# Fitting a minibinder to a surface of mixed chemistry

How does a small protein cover a greasy patch that has charged residues all around it? Burying nonpolar side chains is favorable, but stripping water from a charge is costly unless a partner takes its place. Our target, a bacterial DNA polymerase beta domain protein region, poses this problem along a helix and a neighboring strand. The structures here are generated by models, and every binding effect is predicted from them rather than measured.

Target sequence: MTPSIESDPILRAFLERIASVRPLIKRIVLFGSRARGTHRSDSDYDVLLVVSRKDDALLDVLYDAVMDVLLEHGRLVSLKVFPEREFSRLQSLRSPFMEHVNREGVLIG

Starting binder, 66 residues: SLFLLEPGEEGRRATADFLTRLGFKPDEIEQALRLLAKLRRKVESGEVTSEEAIEFAYRAIIRNAQ

Predicted structure:
Amino acid sequence: MTPSIESDPILRAFLERIASVRPLIKRIVLFGSRARGTHRSDSDYDVLLVVSRKDDALLDVLYDAVMDVLLEHGRLVSLKVFPEREFSRLQSLRSPFMEHVNREGVLIG
Amino acid sequence: SLFLLEPGEEGRRATADFLTRLGFKPDEIEQALRLLAKLRRKVESGEVTSEEAIEFAYRAIIRNAQ
């Protein structure tokens, strides 16, 4: 993981704002153009979360964090949220999406 | 382009229809609707002005979702 990703203020702000639910999150992966380094300055942050269970209370906290980062920093953290079982299933099937994530993804939490 | 912060089921449906016409996928529409609902509540509480909310709605949906 490059120093610029480790110190990125948008990613740091997002990670700080989901701290209360961190025990429910198994993996946090940056993917897409910002992980590849091909992004525009206004590109979204594509973030994949593998969670214990995808329920409405968890999603509410996650999207509170997305909203707060958007208002504070003007950048969208766009989420893909998978329950652990579904993520494992997609990995075993080698879906095209999972192939991209495995090739390009940067573990950030 | 007009009613992204309108409350109620008619507002949600109009927004979902608008995003569908722009080519947004179902999970992207769900994310937008969740964010718009939270943004509407911040306007109602006075934390964000209507003008700020409209600007963020366009950024989240038009520029940053593309």

At the start, the binder's first helix supplies most of the interface. Its Leu35, Leu39 and Lys42 cover the target's Met67, its Arg34 and Lys38 pair with target aspartates, and its Gln31 and Asp27 reach the strand. From the second helix, Phe56 rests on the target's Leu70 and Leu71. All edits are to the binder, and each variant is made from, and compared with, the best design so far.

## Variant 1

Following K38Q, K42H and F56Y, the target is predicted to be bound far more weakly. Binder Lys38 had paired with the target's Asp60 and Asp64, while binder Lys42 and Phe56 covered nonpolar surface around target Leu71. The variant cannot be placed reliably. Losing positive charge beside an acidic helix is a plausible cause, but the edits cannot be separated.

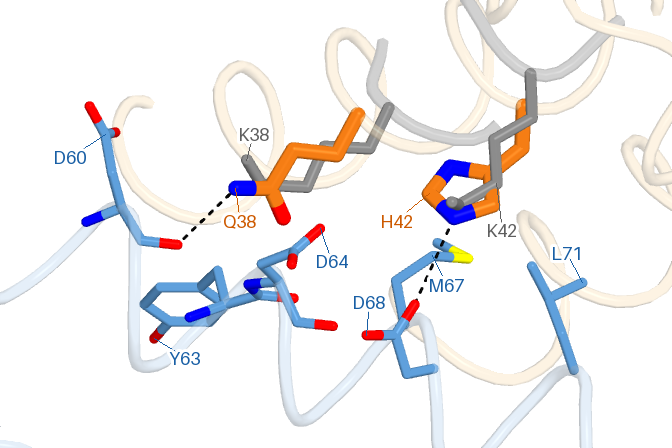
K38Q and K42H near the target's Asp60, Asp64, Met67 and Leu71, with old side chains gray, new ones orange and target residues blue. Only one of the repeated predictions is pictured each time, with dashes for its possible hydrogen bonds; only those that persist from model to model count as bonds in the text.

## Variant 2

Predicted binding after K42L is reduced. Leucine touches the target's Met67 and Leu71 just as lysine did, but the binder shifts. Its Gln31 loses hydrogen bonds to the target strand, and its Asp27 trades target Lys80 for Lys54. Keeping local contacts evidently does not guarantee keeping distant ones.

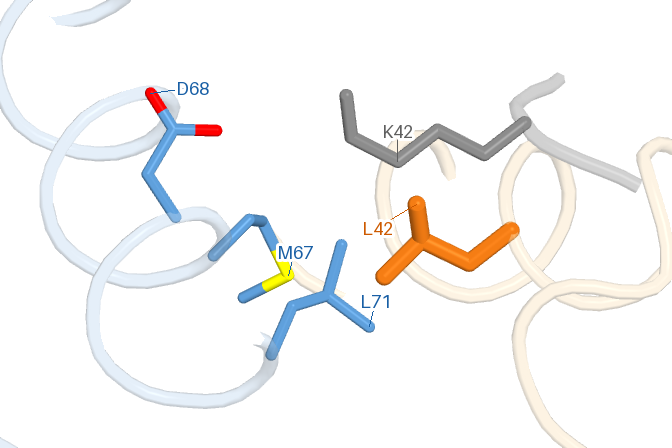
K42L beside the target's Met67, Asp68 and Leu71.

## Variant 3

If the binder is edited by E28D, it is expected to bind more strongly. Glu28, in the first helix, had no lasting partner, whereas Asp28 takes over the salt bridge to target Lys80 from binder Asp27. The shorter side chain may present its charge with less freedom to wander. This becomes the best design so far.

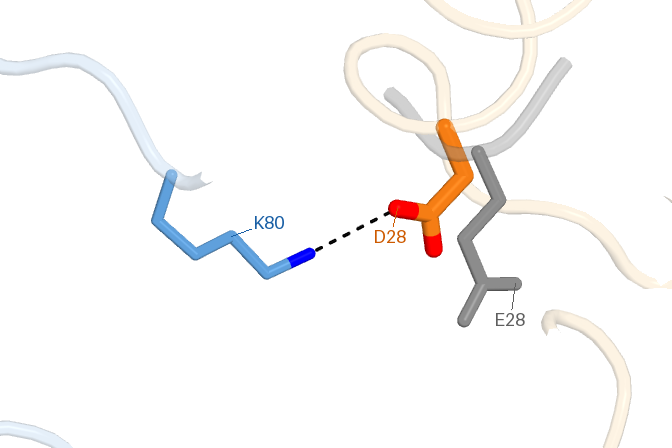
E28D beside the target's Lys80.

## Variant 4

Following R34K, predicted binding is much weaker. Binder Arg34 had paired with the target's Asp56 while lying against its Leu59 and Tyr63; with lysine, no dependable pose emerges. The charge is unchanged, so arginine's reach and flat, hydrogen-bonding guanidinium group probably matter.

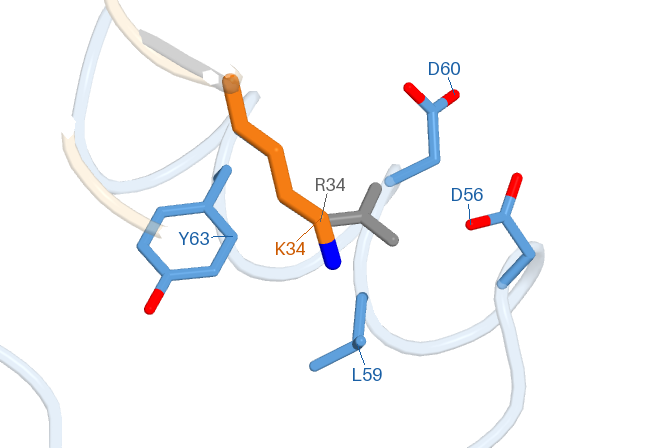
R34K, laid onto the earlier design's pose, with the target's Asp56, Leu59 and Tyr63.

## Variant 5

Computed binding after D27Q is about the same. Binder Asp27 no longer had a regular partner, and glutamine now lies against the target's Lys80 and hydrogen-bonds to its Val81 backbone. An amide suits a strand edge, but the new contacts bring no clear gain, and the edit is not kept.

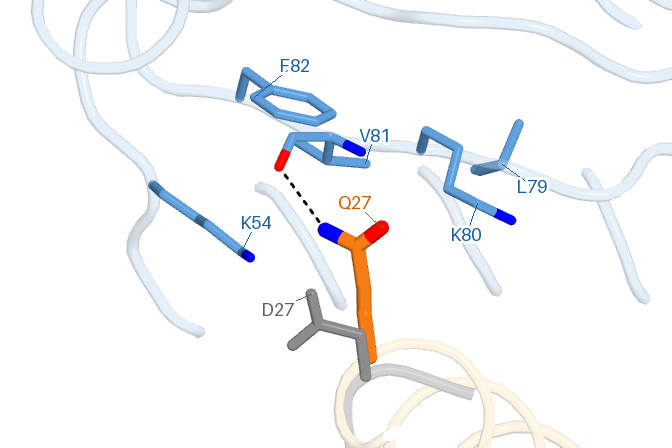
D27Q near the target's Lys80 and Val81.

## Variant 6

With L19E, the binder is expected to bind less strongly. Neither side chain at this first-helix position makes lasting contact with the target. Elsewhere, binder Asp27 and Glu30 pair with target Lys54, while the hydrogen bond from binder Gln31 to target Tyr63 and the salt bridge from binder Arg63 to target Asp42 disappear. The effect appears indirect.

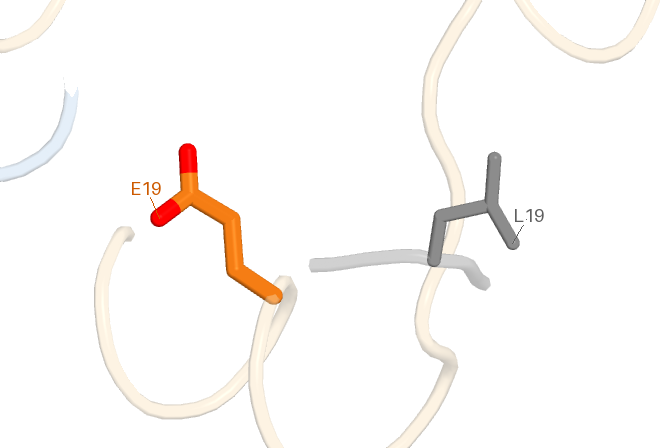
L19E, with the old binder laid onto the new pose and no target residue close enough to draw.

## Variant 7

Following T20V, D27Q and Q31M, the target is predicted to be bound less well. Binder Val20 has no steady partner, and Gln27 behaves as in variant 5. Binder Met31 still touches the target's Tyr63 and Ser78 but cannot replace glutamine's hydrogen bonds to them or to the Leu79 backbone. That loss is the likeliest cause, though it is not isolated.

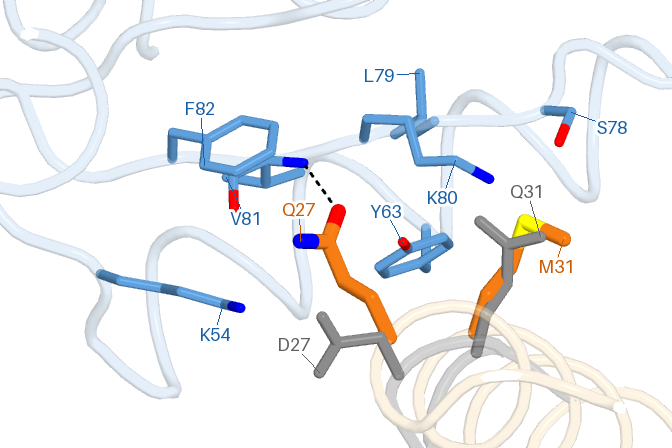
Q31M and D27Q near the target's Tyr63, Ser78, Leu79 and Lys80.

## Variant 8

Predicted binding after Q31F, R34I and F56Y is sharply reduced. Binder Phe31 spreads over the target's Tyr63, Val66 and strand without hydrogen bonding, and neighboring Leu35 loses its hold on those two helical residues. Binder Ile34 gives up target Asp56 and Leu59, while Tyr56 keeps the old ring's contacts. Added grease seems a poor substitute for matched polar groups.

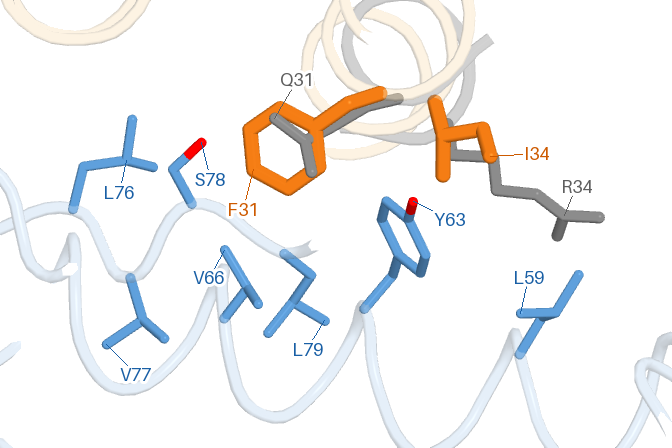
Q31F and R34I near the target's Leu59, Tyr63, Val66 and Ser78.

## Variant 9

If the binder is edited by R34M, it is expected to bind far less strongly. Methionine still touches the target's Leu59 but loses its Asp56 and Tyr63, and binder Arg63 parts from target Asp42. Together with variant 4, this suggests that neither a long nonpolar chain nor a positive charge alone can replace Arg34.

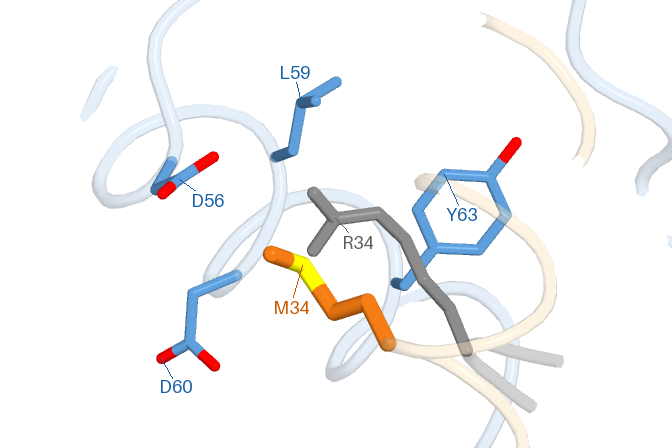
R34M beside the target's Asp56, Leu59 and Tyr63.

## Variant 10

Following K42F, predicted binding is far weaker. Binder Lys42 had lain across the target's Met67 and Leu71, and the variant has no trustworthy pose. A rigid ring may fit poorly where a slender chain lay, and it offers no charge to nearby target Asp68.

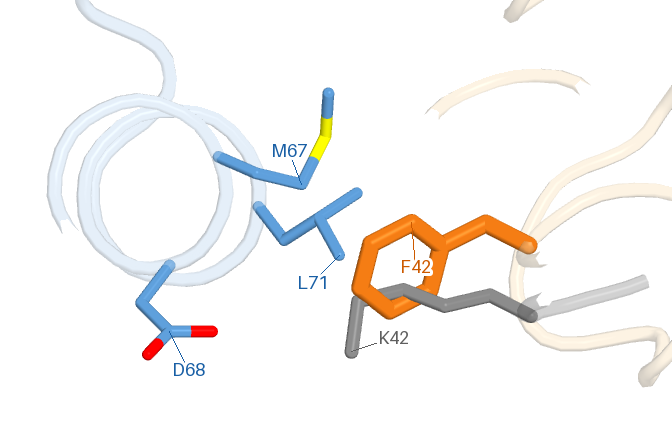
K42F beside the target's Met67, Asp68 and Leu71.

## Variant 11

Computed binding after D28Q, L35M and R63T is greatly reduced. The edits remove the charges that paired with the target's Lys80 and Asp42 and reshape the side chain covering its Tyr63, Val66 and Met67. With no reliable pose, we cannot apportion the blame.

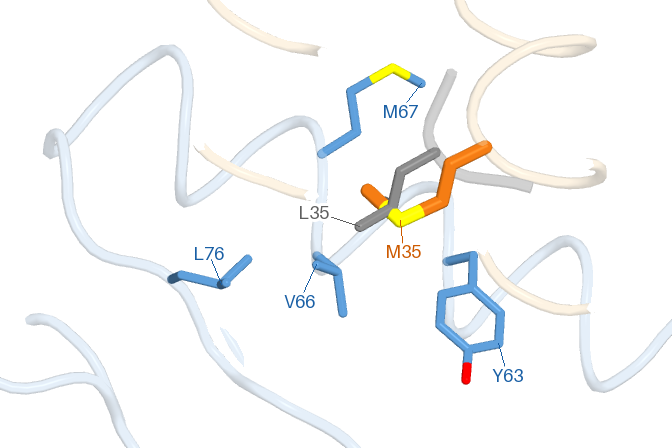
L35M beside the target's Tyr63, Val66 and Met67.

## Variant 12

With T20V, D27Q and A53K, the binder is expected to bind more strongly. Binder Val20 still lacks a steady partner, Gln27 rests on target Lys80, and Lys53 only grazes target Leu71. The second helix settles differently: its Phe56 moves from target Leu71 to Gly74, and its Ala57 and Asn64 meet target Leu70 and Leu76. This repacking may explain the gain, which no single edit can claim. All three are carried forward.

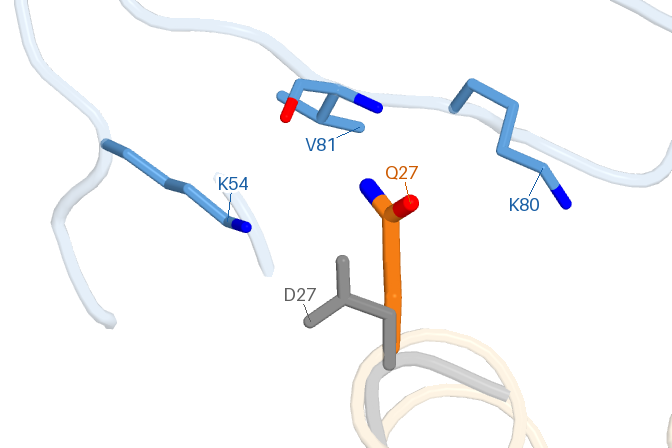
D27Q near the target's Lys54, Lys80 and Val81.

## Variant 13

Following R63K, the target is predicted to be bound about as well as before. Lysine keeps the salt bridge that binder Arg63 now makes with target Asp44, although binder Asn64 loses its contacts with target Asp44, Leu76 and Ser78. The swap that was costly at position 34 is tolerated here, but it is not adopted.

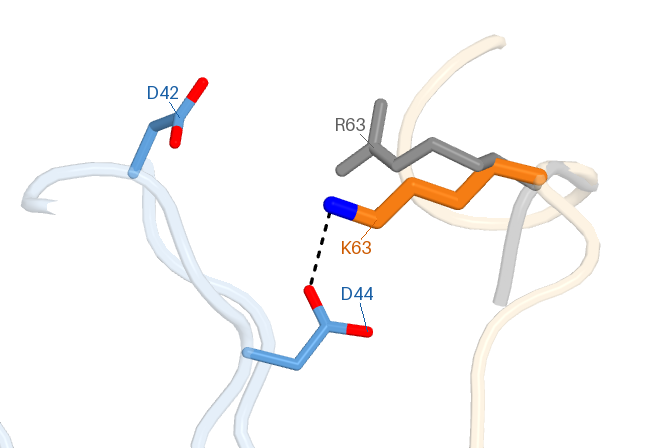
R63K near the target's Asp42 and Asp44.

## Variant 14

Predicted binding after Q31M, L39V and K53V is much reduced. Binder Val39 still touches target Met67 and Val53 still brushes target Leu71, but binder Ala57 leaves target Leu70. Binder Met31 retains only packing against target Tyr63. The missing glutamine hydrogen bonds are again a suspect, without being proven responsible.

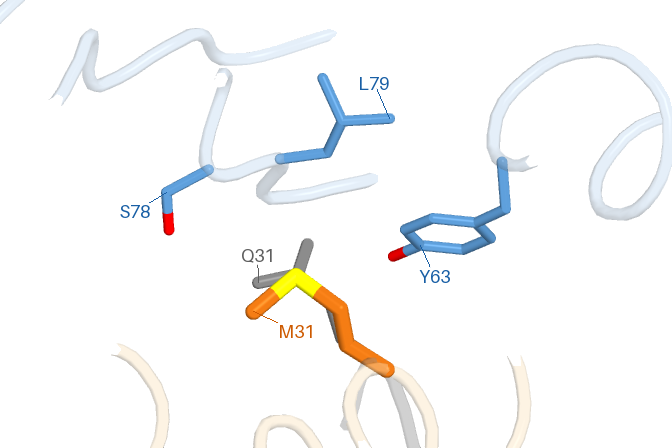
Q31M beside the target's Tyr63, Ser78 and Leu79.

## Variant 15

If the binder is now edited by L19E, it is expected to bind more strongly. Glu19 itself still has no steady partner, but nearby binder Ala16 meets target Leu93, and binder Asp17 rests on target Pro96 and hydrogen-bonds to the Phe97 backbone. This extended interface seems to outweigh the lost salt bridge between binder Arg63 and target Asp44, and the edit is kept. Compare variant 6: the same edit can have opposite effects in different backgrounds.

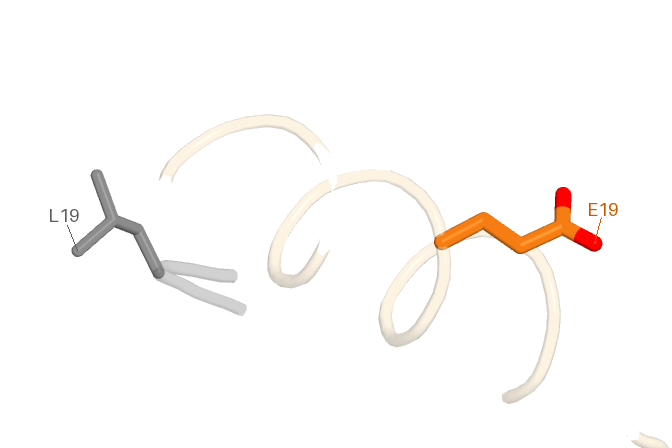
L19E, shown with the old binder laid onto the new pose; no target residue lies near enough to draw.

## Variant 16

Following Q27D, D28E and R63D, predicted binding is essentially unchanged. Binder Asp27 exchanges glutamine's strand contacts for a salt bridge to target Lys54, and Glu28 maintains the one to target Lys80. Binder position 63 has no lasting partner before or after, which may be why its charge can be reversed. The edits are not kept.

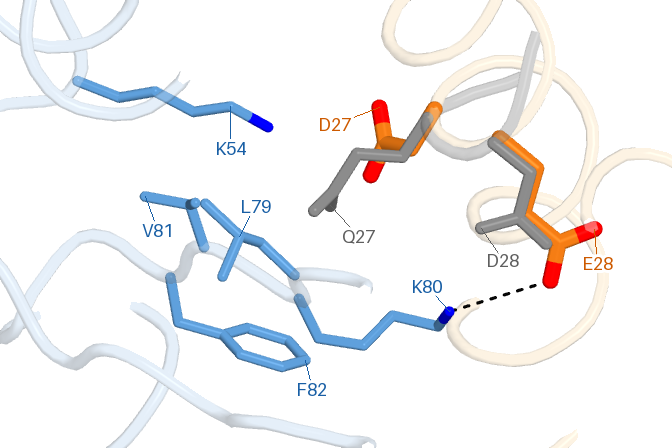
Q27D and D28E near the target's Lys54, Lys80 and Val81.

## Variant 17

Computed binding after A16L, K42I and A60S is about the same. Binder Leu16 adds target Ser95 to its contact with Leu93, and Ser60, like alanine, hardly reaches the target. Binder Ile42 covers target Met67 and Leu71 but forfeits the salt bridge lysine now makes with Asp68. Gains may offset losses, so Lys42 is not indispensable in every setting. The best design so far stands.

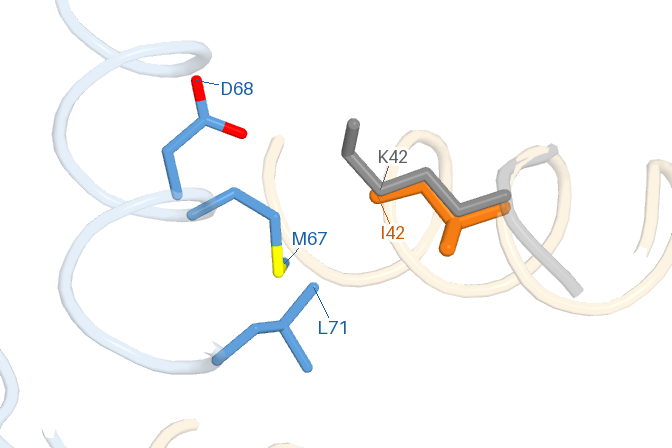
K42I beside the target's Met67, Asp68 and Leu71.

## Variant 18

With R34Y, A57H and I61Y, the binder is expected to bind far less strongly. Binder Tyr34 keeps the packing on target Leu59 and Tyr63 but offers Asp56 a hydrogen bond in place of a salt bridge. The bulkier residues at binder positions 57 and 61 lose target Leu70. The pose also shifts, pulling binder Ala16 and Asp17 off the target. Any of these changes could contribute.

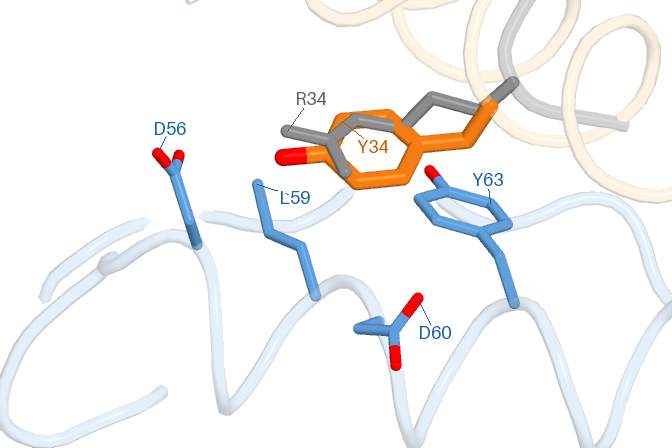
R34Y beside the target's Asp56, Leu59 and Tyr63.

## Variant 19

Following R13Q, V20E and K53Y, the target is predicted to be bound much more weakly. Binder Val20 has by now come to rest on the target's Leu90 and Phe97. Glutamate loses Leu90 and hydrogen-bonds to target Ser95, while binder Asp17 loses its backbone hydrogen bond. Binder positions 13 and 53 had only glancing contacts, so a charge on this nonpolar patch is a plausible, though unisolated, cause. The variant is set aside.

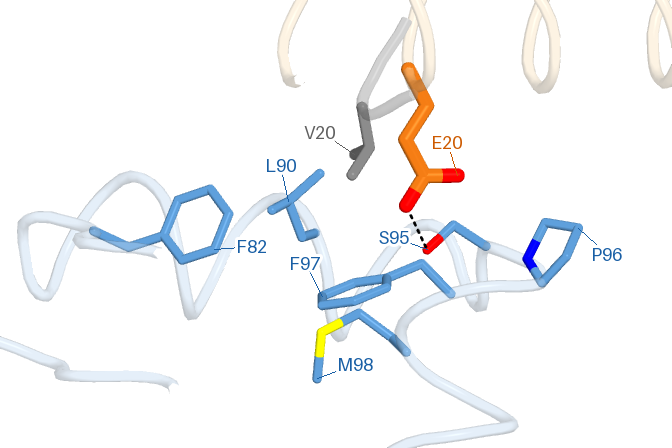
V20E among the target's Leu90, Ser95 and Phe97.

## The resulting design

The best design overall is variant 15, which carries L19E, T20V, D27Q, E28D and A53K. It is predicted to bind far better than the starting binder, and its interface is modelled with confidence.

Final sequence: SLFLLEPGEEGRRATADFEVRLGFKPQDIEQALRLLAKLRRKVESGEVTSEEKIEFAYRAIIRNAQ

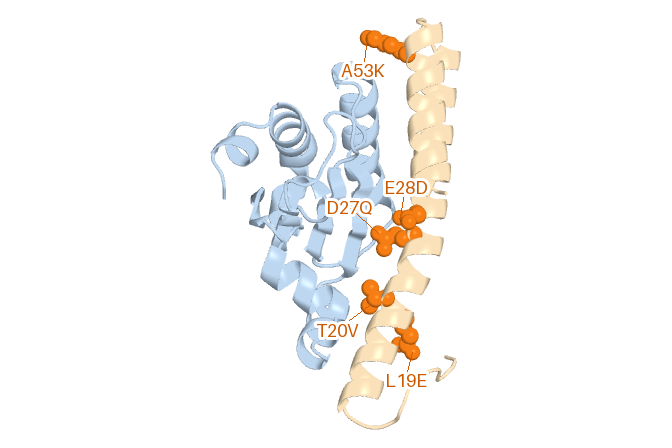
The whole final complex, with the target pale blue, the binder pale orange and side chains that differ from the start as orange spheres.

## What this target wants from a binder

Along the target's acidic helix, the predictions favor long, positive side chains that both pack and pair. The clearest case is binder Arg34, against target Asp56, Leu59 and Tyr63. Binder Lys38 serves target Asp60 and Asp64, and Lys42 serves Asp68, although isoleucine at 42 is tolerated alongside other edits. Aliphatic binder residues at 35 and 39 cover target Met67.

At the strand, the predictions favor binder Gln31, hydrogen-bonded to target Ser78 and the Leu79 backbone, and an acid at binder position 28 for target Lys80. On the flanks, the modelled interface uses nonpolar side chains: binder Ala16, Val20 and Phe24 over the target's Leu93, Leu90, Phe82 and Phe97, and binder Phe56, Ala57 and Ile61 around target Leu70. Binder positions 27 and 63 are more forgiving.

The predictions argue against replacing Arg34, even with lysine, and against leucine or phenylalanine at 42. With less certainty, since the edits came in groups, they also disfavor a nonpolar residue at 31, a charge at 20, and rings at 57 and 61. Positions without steady target contact, such as 19, need judging afresh whenever the rest of the binder changes.